Substitutions in a minibinder against a DUF2911 domain-containing protein

The target is a DUF2911 domain-containing protein from unclassified Reichenbachiella; the sequence shown may be one domain of it.

Target sequence: MNMKLSSRWVLVVILTPLALSGCYRPEYPSKFISSDLREFESYQKKCASRPSPPARSLTTIDRTDIFVTYSQPAVKERKIWGGLVPYHKVWRTGANEATVLSATGDILVNGDTLLAGNYALYTIPAEDKWTVILNTKYEVWGAYDYDQSLDVLRFDVVPTIVPDISERLTFEVDETGIVYFAWDRLRFDFKVQPL

Starting binder sequence: MVKAEDLLTPEEIEQFIEYYKKIEKALGIKPLSDDEIIYVLEKFLSPDSKGGLTFIEWLIKEYGMTPKQAYMVMLGVQDFLMQ

Predicted structure:
Amino acid sequence: MNMKLSSRWVLVVILTPLALSGCYRPEYPSKFISSDLREFESYQKKCASRPSPPARSLTTIDRTDIFVTYSQPAVKERKIWGGLVPYHKVWRTGANEATVLSATGDILVNGDTLLAGNYALYTIPAEDKWTVILNTKYEVWGAYDYDQSLDVLRFDVVPTIVPDISERLTFEVDETGIVYFAWDRLRFDFKVQPL
Amino acid sequence: MVKAEDLLTPEEIEQFIEYYKKIEKALGIKPLSDDEIIYVLEKFLSPDSKGGLTFIEWLIKEYGMTPKQAYMVMLGVQDFLMQ
Repeated sequence: MNMKLSSRWVLVVILTPLALSGCYRPEYPSKFISSDLREFESYQKKCASRPSPPARSLTTIDRTDIFVTYSQPAVKERKIWGGLVPYHKVWRTGANEATVLSATGDILVNGDTLLAGNYALYTIPAEDKWTVILNTKYEVWGAYDYDQSLDVLRFDVVPTIVPDISERLTFEVDETGIVYFAWDRLRFDFKVQPL
Repeated sequence: MVKAEDLLTPEEIEQFIEYYKKIEKALGIKPLSDDEIIYVLEKFLSPDSKGGLTFIEWLIKEYGMTPKQAYMVMLGVQDFLMQ
């Protein structure tokens, strides 16, 4: 057997079962990150029956749109942290398409400058402190093609554990620029604001 | 040890077995029996034992996978469970 396995080749083979849903494509689904809400909603509707459907949270601050686009896996009575999502491994912070943080103008993220654009939002989960990673290669599925050399920001967040379960992974960007993450009993947040 | 039947329907377990066999072919790793494939899924979903191997380390030791093969199996199992 002379197969030369690459991340892209393995990703294509592994993702073949999703092709029947119409939510998997050989090319990245550009409507997923479209700033035109109707294009995103068209994609969202097309993929609504996916076990992890796409979602978006958007706020506008001082004429800058800031939004997070992601897919929402469910807990489904599984062990999430240290189980389905291993500690100390880069994670797309969602399902299917990598989570994307988008801004239509330059912003601060926890005080650090981020130029306008789209960025894959990965995390590295850990028991006490998570690393959040913003990366310029955002048109990706899963973490197979993660390239650390394209990271533009890394910062730490401290997760809290709460009694309530968030069954669906959820991001919310509120009108004051706080980005909240919730899944299972785990919460964290960070701050965004226009420059 | 988590049991697959407690978290997945019989149909989902069959789909996982078929999916895992595609991973085996793509990565060129030794084919497992259906029962062994179910056990791999259950091992992934179960908490790590104290002082024991991580899932990736376990795949390497138990089945002789390379680190790259084991990592790709882990990503594939995670992908299936989140799709």

Every structure and every effect described here is computed: the effects come from an interface score given by a structure prediction model, no experiment has confirmed them, and whether any of these designs really binds is unknown.

Consider first a mutant with one substitution, F44->Y. Binder residue F44 sits in the second helix and packs against target L84. What does adding a hydroxyl to this ring do to the modelled interface?

Result: The interface deteriorates, and the starting design remains the working design. The binder shifts in its predicted pose. Y44 now lies against target P86 and K89, with its backbone hydrogen-bonded to K89, and no longer packs on L84. Binder Q78 also loses its side-chain hydrogen bond to the backbone of L84. A likely reason is that the ring gives up its nonpolar partner, L84.

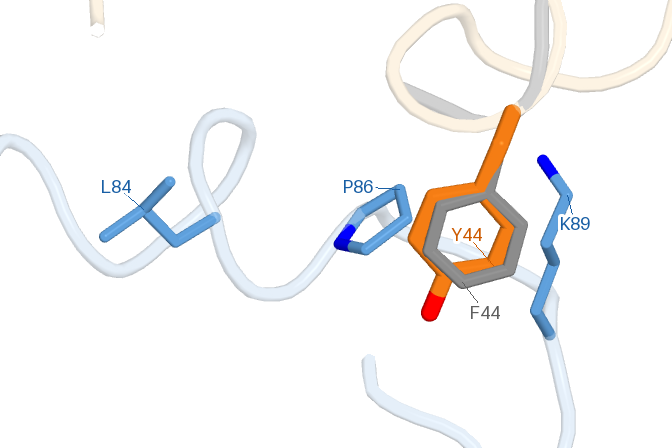
F44->Y, with the old binder laid onto the new pose and target residues L84, P86 and K89 drawn; the old side chain is gray, the new one orange and the target's residues blue. Dashes in these pictures mark polar contacts in a single prediction; the text follows the consensus of the predictions, so the two can differ.

The next mutant carries Q15->E. Q15 is in the binder's first helix and has no steady contact with the target. Does a negative charge here matter?

Result: The score is about the same, so the working design does not change. E15 has no steady target contact either. Small contacts appear elsewhere, such as binder Y19 against target L15, without a visible benefit. The likely reason is simple: a side chain that meets nothing on the target has little to gain or lose by becoming charged.

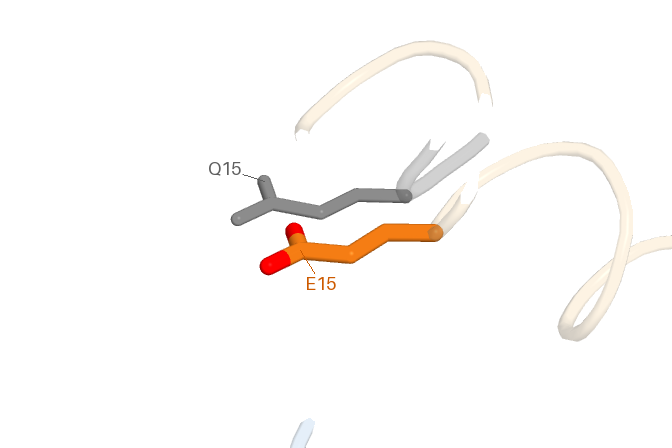
Q15->E, where no target residue is close enough to be drawn.

Now take four substitutions together: Y19->R, K25->R, F44->L and D79->A. In the working design, Y19 packs on target I14, K25 touches nothing steadily and F44 packs on L84. D79, in the fourth helix, forms a salt bridge with target R92, and it hydrogen-bonds to and packs on target Y144. How does the mutant compare?

Result: It is far inferior by the score, and the working design stands. The model finds no placement it trusts, so there are no new contacts to interpret. Alanine has no charge to pair with R92, which may be part of the problem, but the four changes cannot be separated.

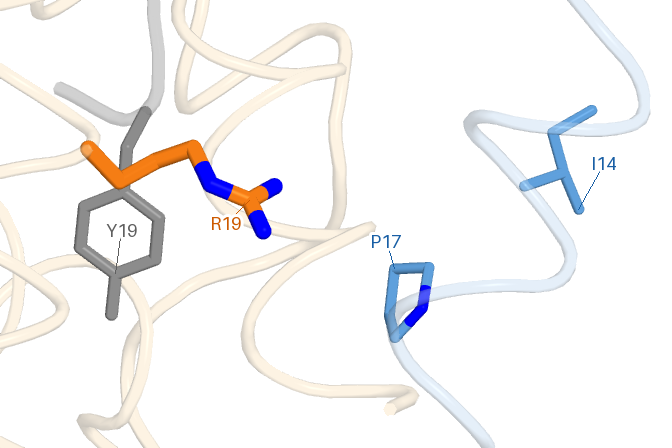
Y19->R, with target residues I14 and P17 drawn.

What if E12->I and M82->R are made together? E12, in the first helix, has no steady target contact. M82, near the end of the fourth helix, packs on target L84, W91 and W183, while its backbone hydrogen-bonds to S52.

Result: Predicted binding is greatly diminished, and the mutant is set aside. Again no reliable pose emerges. Arginine would bring a positive charge to a place where methionine met mostly nonpolar side chains, a plausible cause of trouble, though E12->I was changed at the same time.

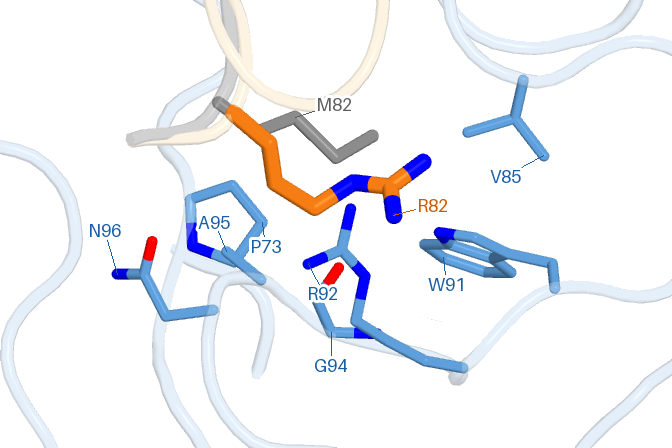
M82->R, laid onto the earlier design's pose, with target residues P73, V85, W91, R92, G94, A95 and N96 drawn.

Two fourth-helix positions change in the next mutant: K68->R and L75->K. K68 has no steady contact, whereas L75 packs on the ring of target Y144. Can a lysine take over from that leucine?

Result: The modelled interface deteriorates severely, and the working design is kept. The prediction offers no dependable position for the binder. Swapping a nonpolar side chain for a charged one beside an aromatic ring probably costs packing, but the pair was tested only as a pair.

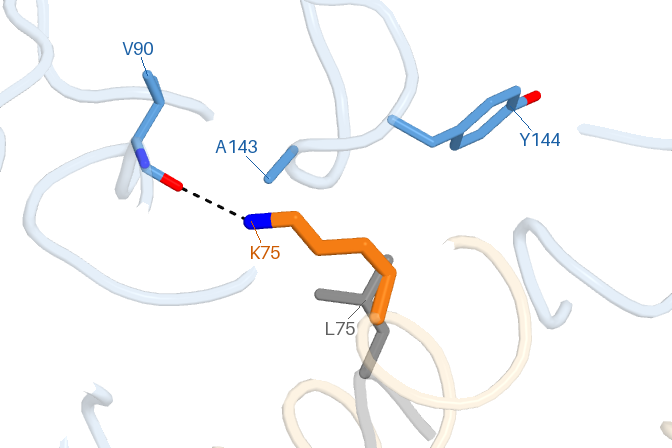
L75->K, with target residues V90, A143 and Y144 drawn.

K68->I comes with Q78->I in another mutant. K68 still touches nothing steadily; the side chain of Q78 hydrogen-bonds to the backbone of target L84. What follows when both become isoleucine?

Result: The mutant is far inferior by the score and is not carried forward. Its pose cannot be trusted. Isoleucine's side chain cannot form the hydrogen bond that glutamine made, which may contribute, although K68->I is not ruled out as a cause.

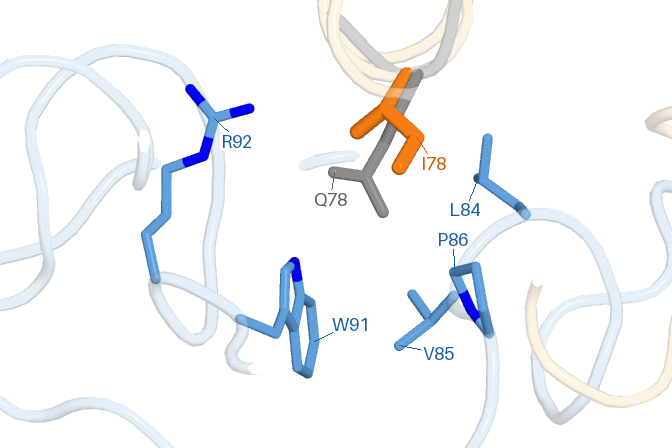
Q78->I, laid onto the earlier design's pose, with target residues L84, V85, P86, W91 and R92 drawn.

Next come K68->A, L75->A, G76->T and Q83->W. K68 is without steady contact, L75 packs on target Y144, and G76 only grazes Y144. Q83, the binder's last residue, uses its backbone to hydrogen-bond with the backbone of target S52 and with N96. Does the interface survive all four?

Result: It is predicted to lose binding heavily, so the working design is unchanged. No confident arrangement is found. Alanine offers less nonpolar surface than leucine for packing on Y144, one possible factor among four that remain entangled.

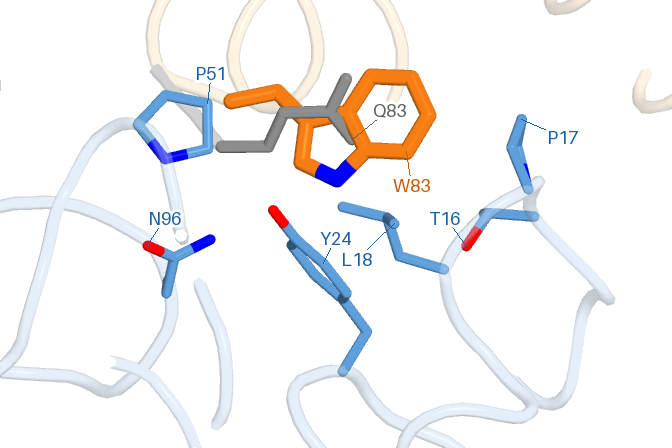
Q83->W, with target residues T16, P17, L18, Y24, P51 and N96 drawn.

Consider L7->Q with I56->E. L7, in a loop near the binder's start, packs on target R78. I56, in the third helix, makes only slight contact with target K89. What do two more polar side chains do here?

Result: The modelled interface improves, and this mutant becomes the working design. Q7 still packs on R78, while E56 packs on K89 and forms a salt bridge with it. The pose shifts, and binder P47 gains contact with target G83. The new pairing of opposite charges is a reasonable explanation, but the two substitutions were not tested apart.

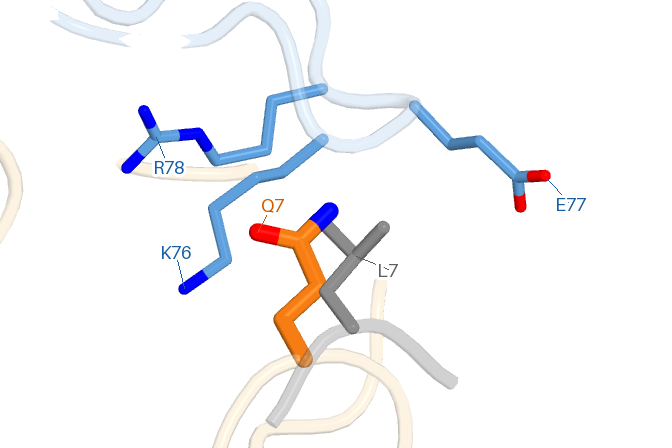
L7->Q, with target residues K76, E77 and R78 drawn.

With E56 in place, what happens if it is shortened, E56->D, while L81->K is also made? E56 holds the salt bridge to target K89. L81, in the fourth helix, packs on target L84, and its backbone hydrogen-bonds to R78.

Result: The score falls a long way, and the working design stays as it was. The model does not settle on a credible pose. Lysine replaces a nonpolar side chain next to L84 and adds positive charge near R78, so repulsion is one suspect; the shorter acid at 56 is another.

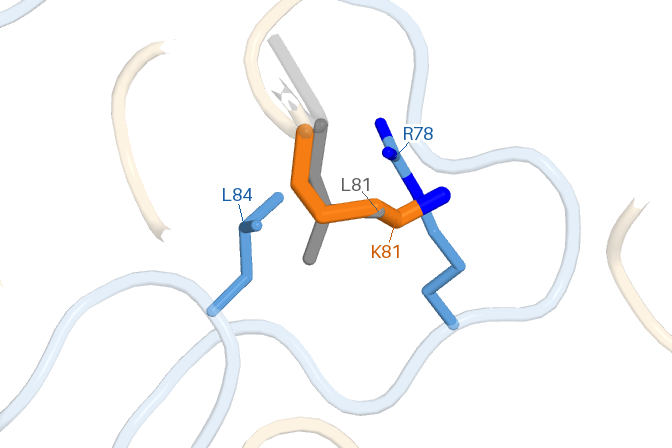
L81->K, laid onto the earlier design's pose, with target residues R78 and L84 drawn.

A single substitution, L75->Y, returns to the fourth helix. In the working design L75 packs on target A143 and Y144, and its backbone hydrogen-bonds to Y144. What might an aromatic side chain with a hydroxyl add?

Result: The mutant is superior by the score and becomes the working design. Y75 keeps all of those contacts, packs on target V90 as well, and gains a side-chain hydrogen bond to the backbone of V90. Nearby, binder Y71 gains a side-chain hydrogen bond to the backbone of A143. Tyrosine probably helps because it joins a broad ring to a polar group that leucine lacks.

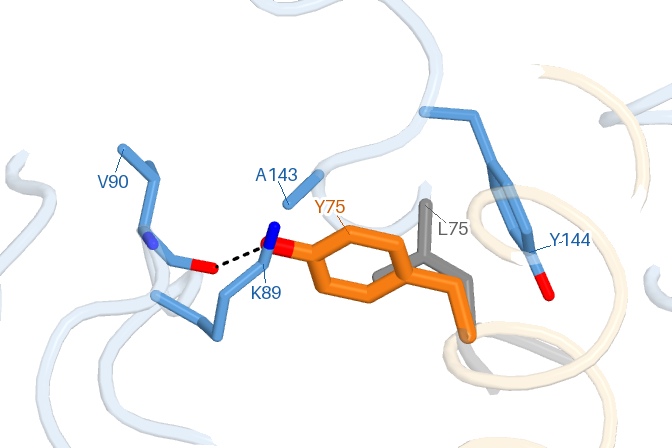
L75->Y, with target residues K89, V90, A143 and Y144 drawn.

Does E18->V matter? E18 lies in the first helix and has no steady contact with the target.

Result: There is essentially no change in score, and the working design is retained. V18 has no steady contact either, which probably explains why swapping a charged side chain for a nonpolar one leaves the prediction where it was.

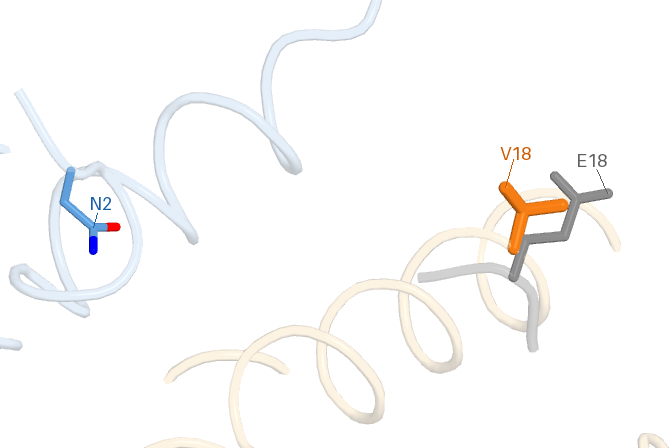
E18->V, with target residue N2 drawn.

Four contacting positions change in the following mutant: Q7->N, P47->N, M74->Q and Y75->I. Q7 packs on target R78; P47 packs on K79, G82 and G83; M74 packs on K89. Y75 packs on V90, A143 and Y144, with hydrogen bonds to V90 and Y144. How much of this can be altered?

Result: The mutant is predicted to bind far less well, and it is dropped. N7 has no steady contact, N47 and Q74 keep only marginal ones, and I75 retains packing on Y144 alone. The pose shifts too. Isoleucine has no hydroxyl to replace the lost side-chain bond to V90, a likely contributor, but the shares of the four cannot be assigned.

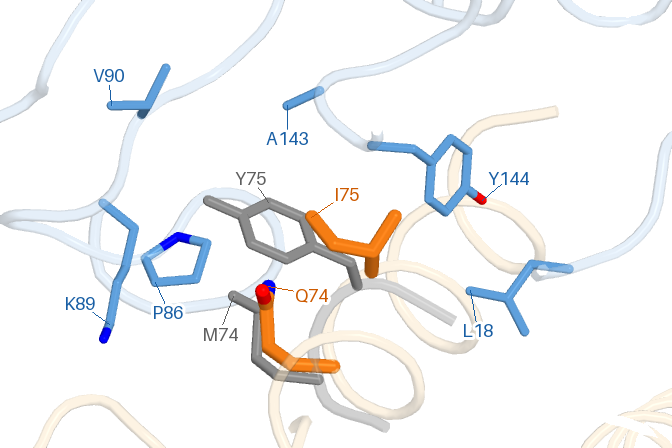
Y75->I and M74->Q, with target residues L18, P86, K89, V90, A143 and Y144 drawn.

Now L27->M and Q78->V are combined. L27, in the first helix, has no steady contact in the working design, while the side chain of Q78 hydrogen-bonds to the backbone of target L84. Is a small nonpolar residue acceptable at 78?

Result: The modelled interface is much worse, and the working design holds. M27 still touches nothing steadily. V78 packs on target P86, the pose shifts, and M82 of the binder moves into contact with P73. Valine cannot supply glutamine's side-chain hydrogen bond, which may account for some of the loss.

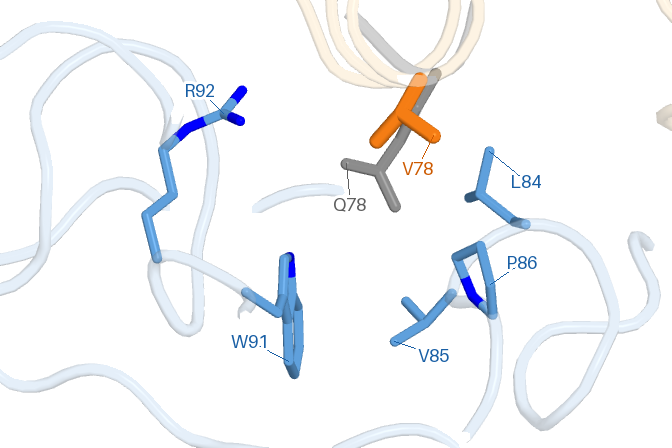
Q78->V, with target residues L84, V85, P86, W91 and R92 drawn.

Can the side chain at 74 simply be made larger? The mutant has only M74->W; M74, in the fourth helix, packs on target K89.

Result: This one substitution is enough to make the score far worse, and it is not kept. W74 packs on both P86 and K89, and binder E12 gains a salt bridge with target K76. Yet Y71 loses its hydrogen bond to A143, and Y75 loses both its bond to V90 and its packing on A143. The bulk of tryptophan probably disturbs these neighbours.

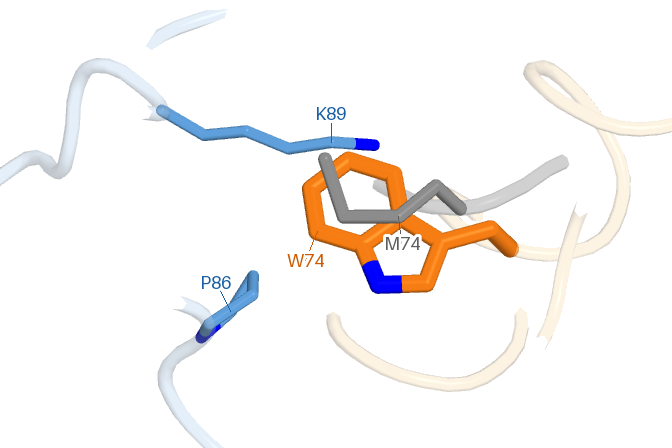
M74->W, with target residues P86 and K89 drawn.

S46->N and M82->L are tried together next. S46, in a loop, has no steady contact. M82 packs on target L84, W91, A95 and W183, and its backbone bonds to S52. What does exchanging one nonpolar side chain for another do at 82?

Result: The mutant is predicted to boost binding and becomes the working design. L82 keeps the backbone bond to S52 and packs on P73, L84 and W183, but gives up W91 and A95. N46 has no steady contact, and D79 loses its hydrogen bond to target Y144. These contacts do not explain the gain, nor is it clear which substitution produces it.

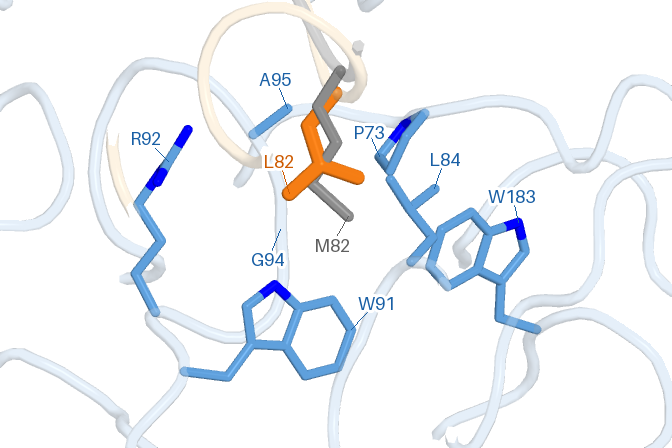
M82->L, with target residues P73, L84, W91, R92, G94, A95 and W183 drawn.

F44->Y is now made again, in the changed background. F44 still packs on target L84. Does the hydroxyl behave as it did in the starting design?

Result: This time the score is about the same, neither a clear gain nor a loss, and the working design keeps F44. Y44 stays packed on L84 and adds a side-chain hydrogen bond to its backbone. Holding on to L84 probably avoids the earlier penalty; why the extra bond brings no gain is not evident from the contacts.

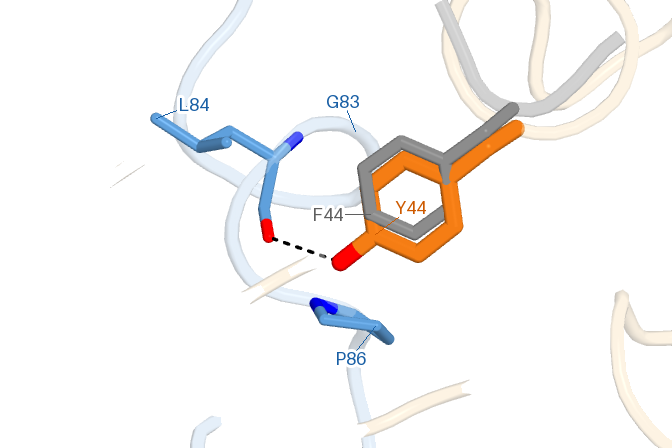
F44->Y in the later background, with target residues G83, L84 and P86 drawn.

What if F44->Y is joined by I23->L, Y39->N and M74->F? I23 packs on target L15, Y39 has no steady contact, F44 packs on L84 and M74 packs on K89.

Result: The modelled interface improves, and this mutant becomes the working design. Y44 hydrogen-bonds to the backbone of L84 and packs on L84 and P86; F74 packs on P86 and K89. L23 only brushes L15, and N39 touches nothing steadily. With a shift in pose, Q7 gains a side-chain bond to the backbone of K79, E12 a salt bridge with K76, and Y71 a bond to the backbone of Y144. Q78 loses its bond to L84. F74 may help by setting a nonpolar ring against P86, but the gain belongs to the group.

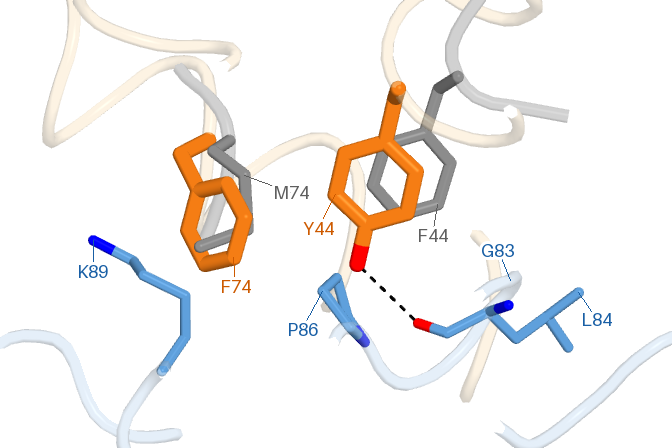
F44->Y and M74->F, with target residues G83, L84, P86 and K89 drawn.

Finally, consider K68->R, Y71->F, D79->S and L82->Y. K68 has no steady contact. The side chain of Y71 bonds to the backbone of target A143 and Y144 and packs on Y144. D79 pairs with R92 and packs on Y144. L82 packs on V85, W91 and W183, with its backbone bonded to S52. Are these roles replaceable?

Result: The mutant is far inferior by the score, and the working design is unchanged. No trustworthy pose is predicted. Phenylalanine lacks tyrosine's hydroxyl and serine lacks aspartate's charge, so lost polar contacts are a plausible cause, with the individual effects unresolved.

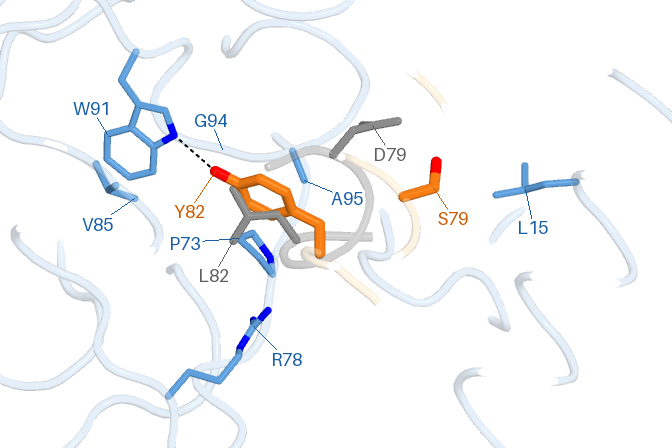
L82->Y and D79->S, with target residues L15, P73, R78, V85, W91, G94 and A95 drawn.

The overall best is therefore the mutant that brought in I23->L, Y39->N, F44->Y and M74->F on top of the earlier accepted substitutions. It scores far better than the starting design, and its predicted interface is confident.

Final binder sequence: MVKAEDQLTPEEIEQFIEYYKKLEKALGIKPLSDDEIINVLEKYLNPDSKGGLTFEEWLIKEYGMTPKQAYMVFYGVQDFLLQ

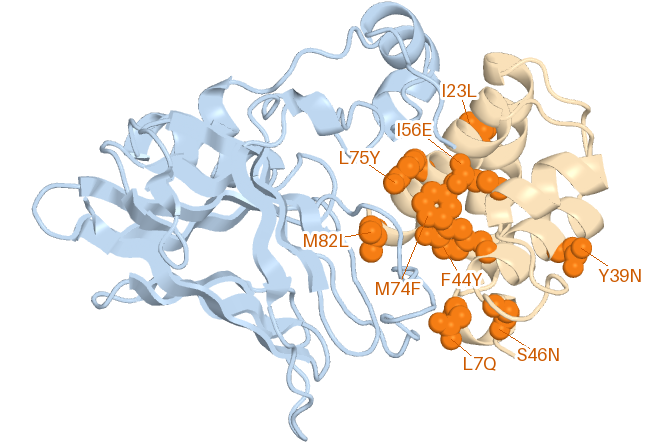
The whole final complex, with the target pale blue, the binder pale orange and the side chains that differ from the start shown as orange spheres.

What does this target want from a binder? The predictions favor a fourth helix that carries most of the interface. Position 75 is the clearest case: tyrosine improves the score on its own, reaching target V90, A143 and Y144, while lysine, alanine and isoleucine appear only in combinations that fail. At 74, phenylalanine belongs to an improved group, but tryptophan alone is far worse, so a larger ring is not automatically better. Leucine suits 82, beside V85, W91 and W183, and 81, beside L84; charged replacements there, and tyrosine at 82, occur only in failing combinations.

Charge is favored where it meets its opposite. The predictions support an acid at 79 for target R92, at 56 for K89 and at 12 for K76, although no substitution isolates any of these pairs. Tyrosine at 71 is worth keeping for its bonds to the backbone of A143 and Y144. At 44, an aromatic residue works when it stays on L84, and tyrosine's value depends on the background. Glutamine at 78 is a cautious choice: valine and isoleucine accompany large losses, yet the best design does without its bond to L84.

Positions 15 and 18, which have no steady contact, tolerate the changes tried. Position 68 also lacks contact, but it was altered only alongside other residues, so its tolerance remains unknown. The main things to avoid are positive charge in the nonpolar contacts, excess bulk at 74, and the loss of side chains that pair with the target's charges or backbone.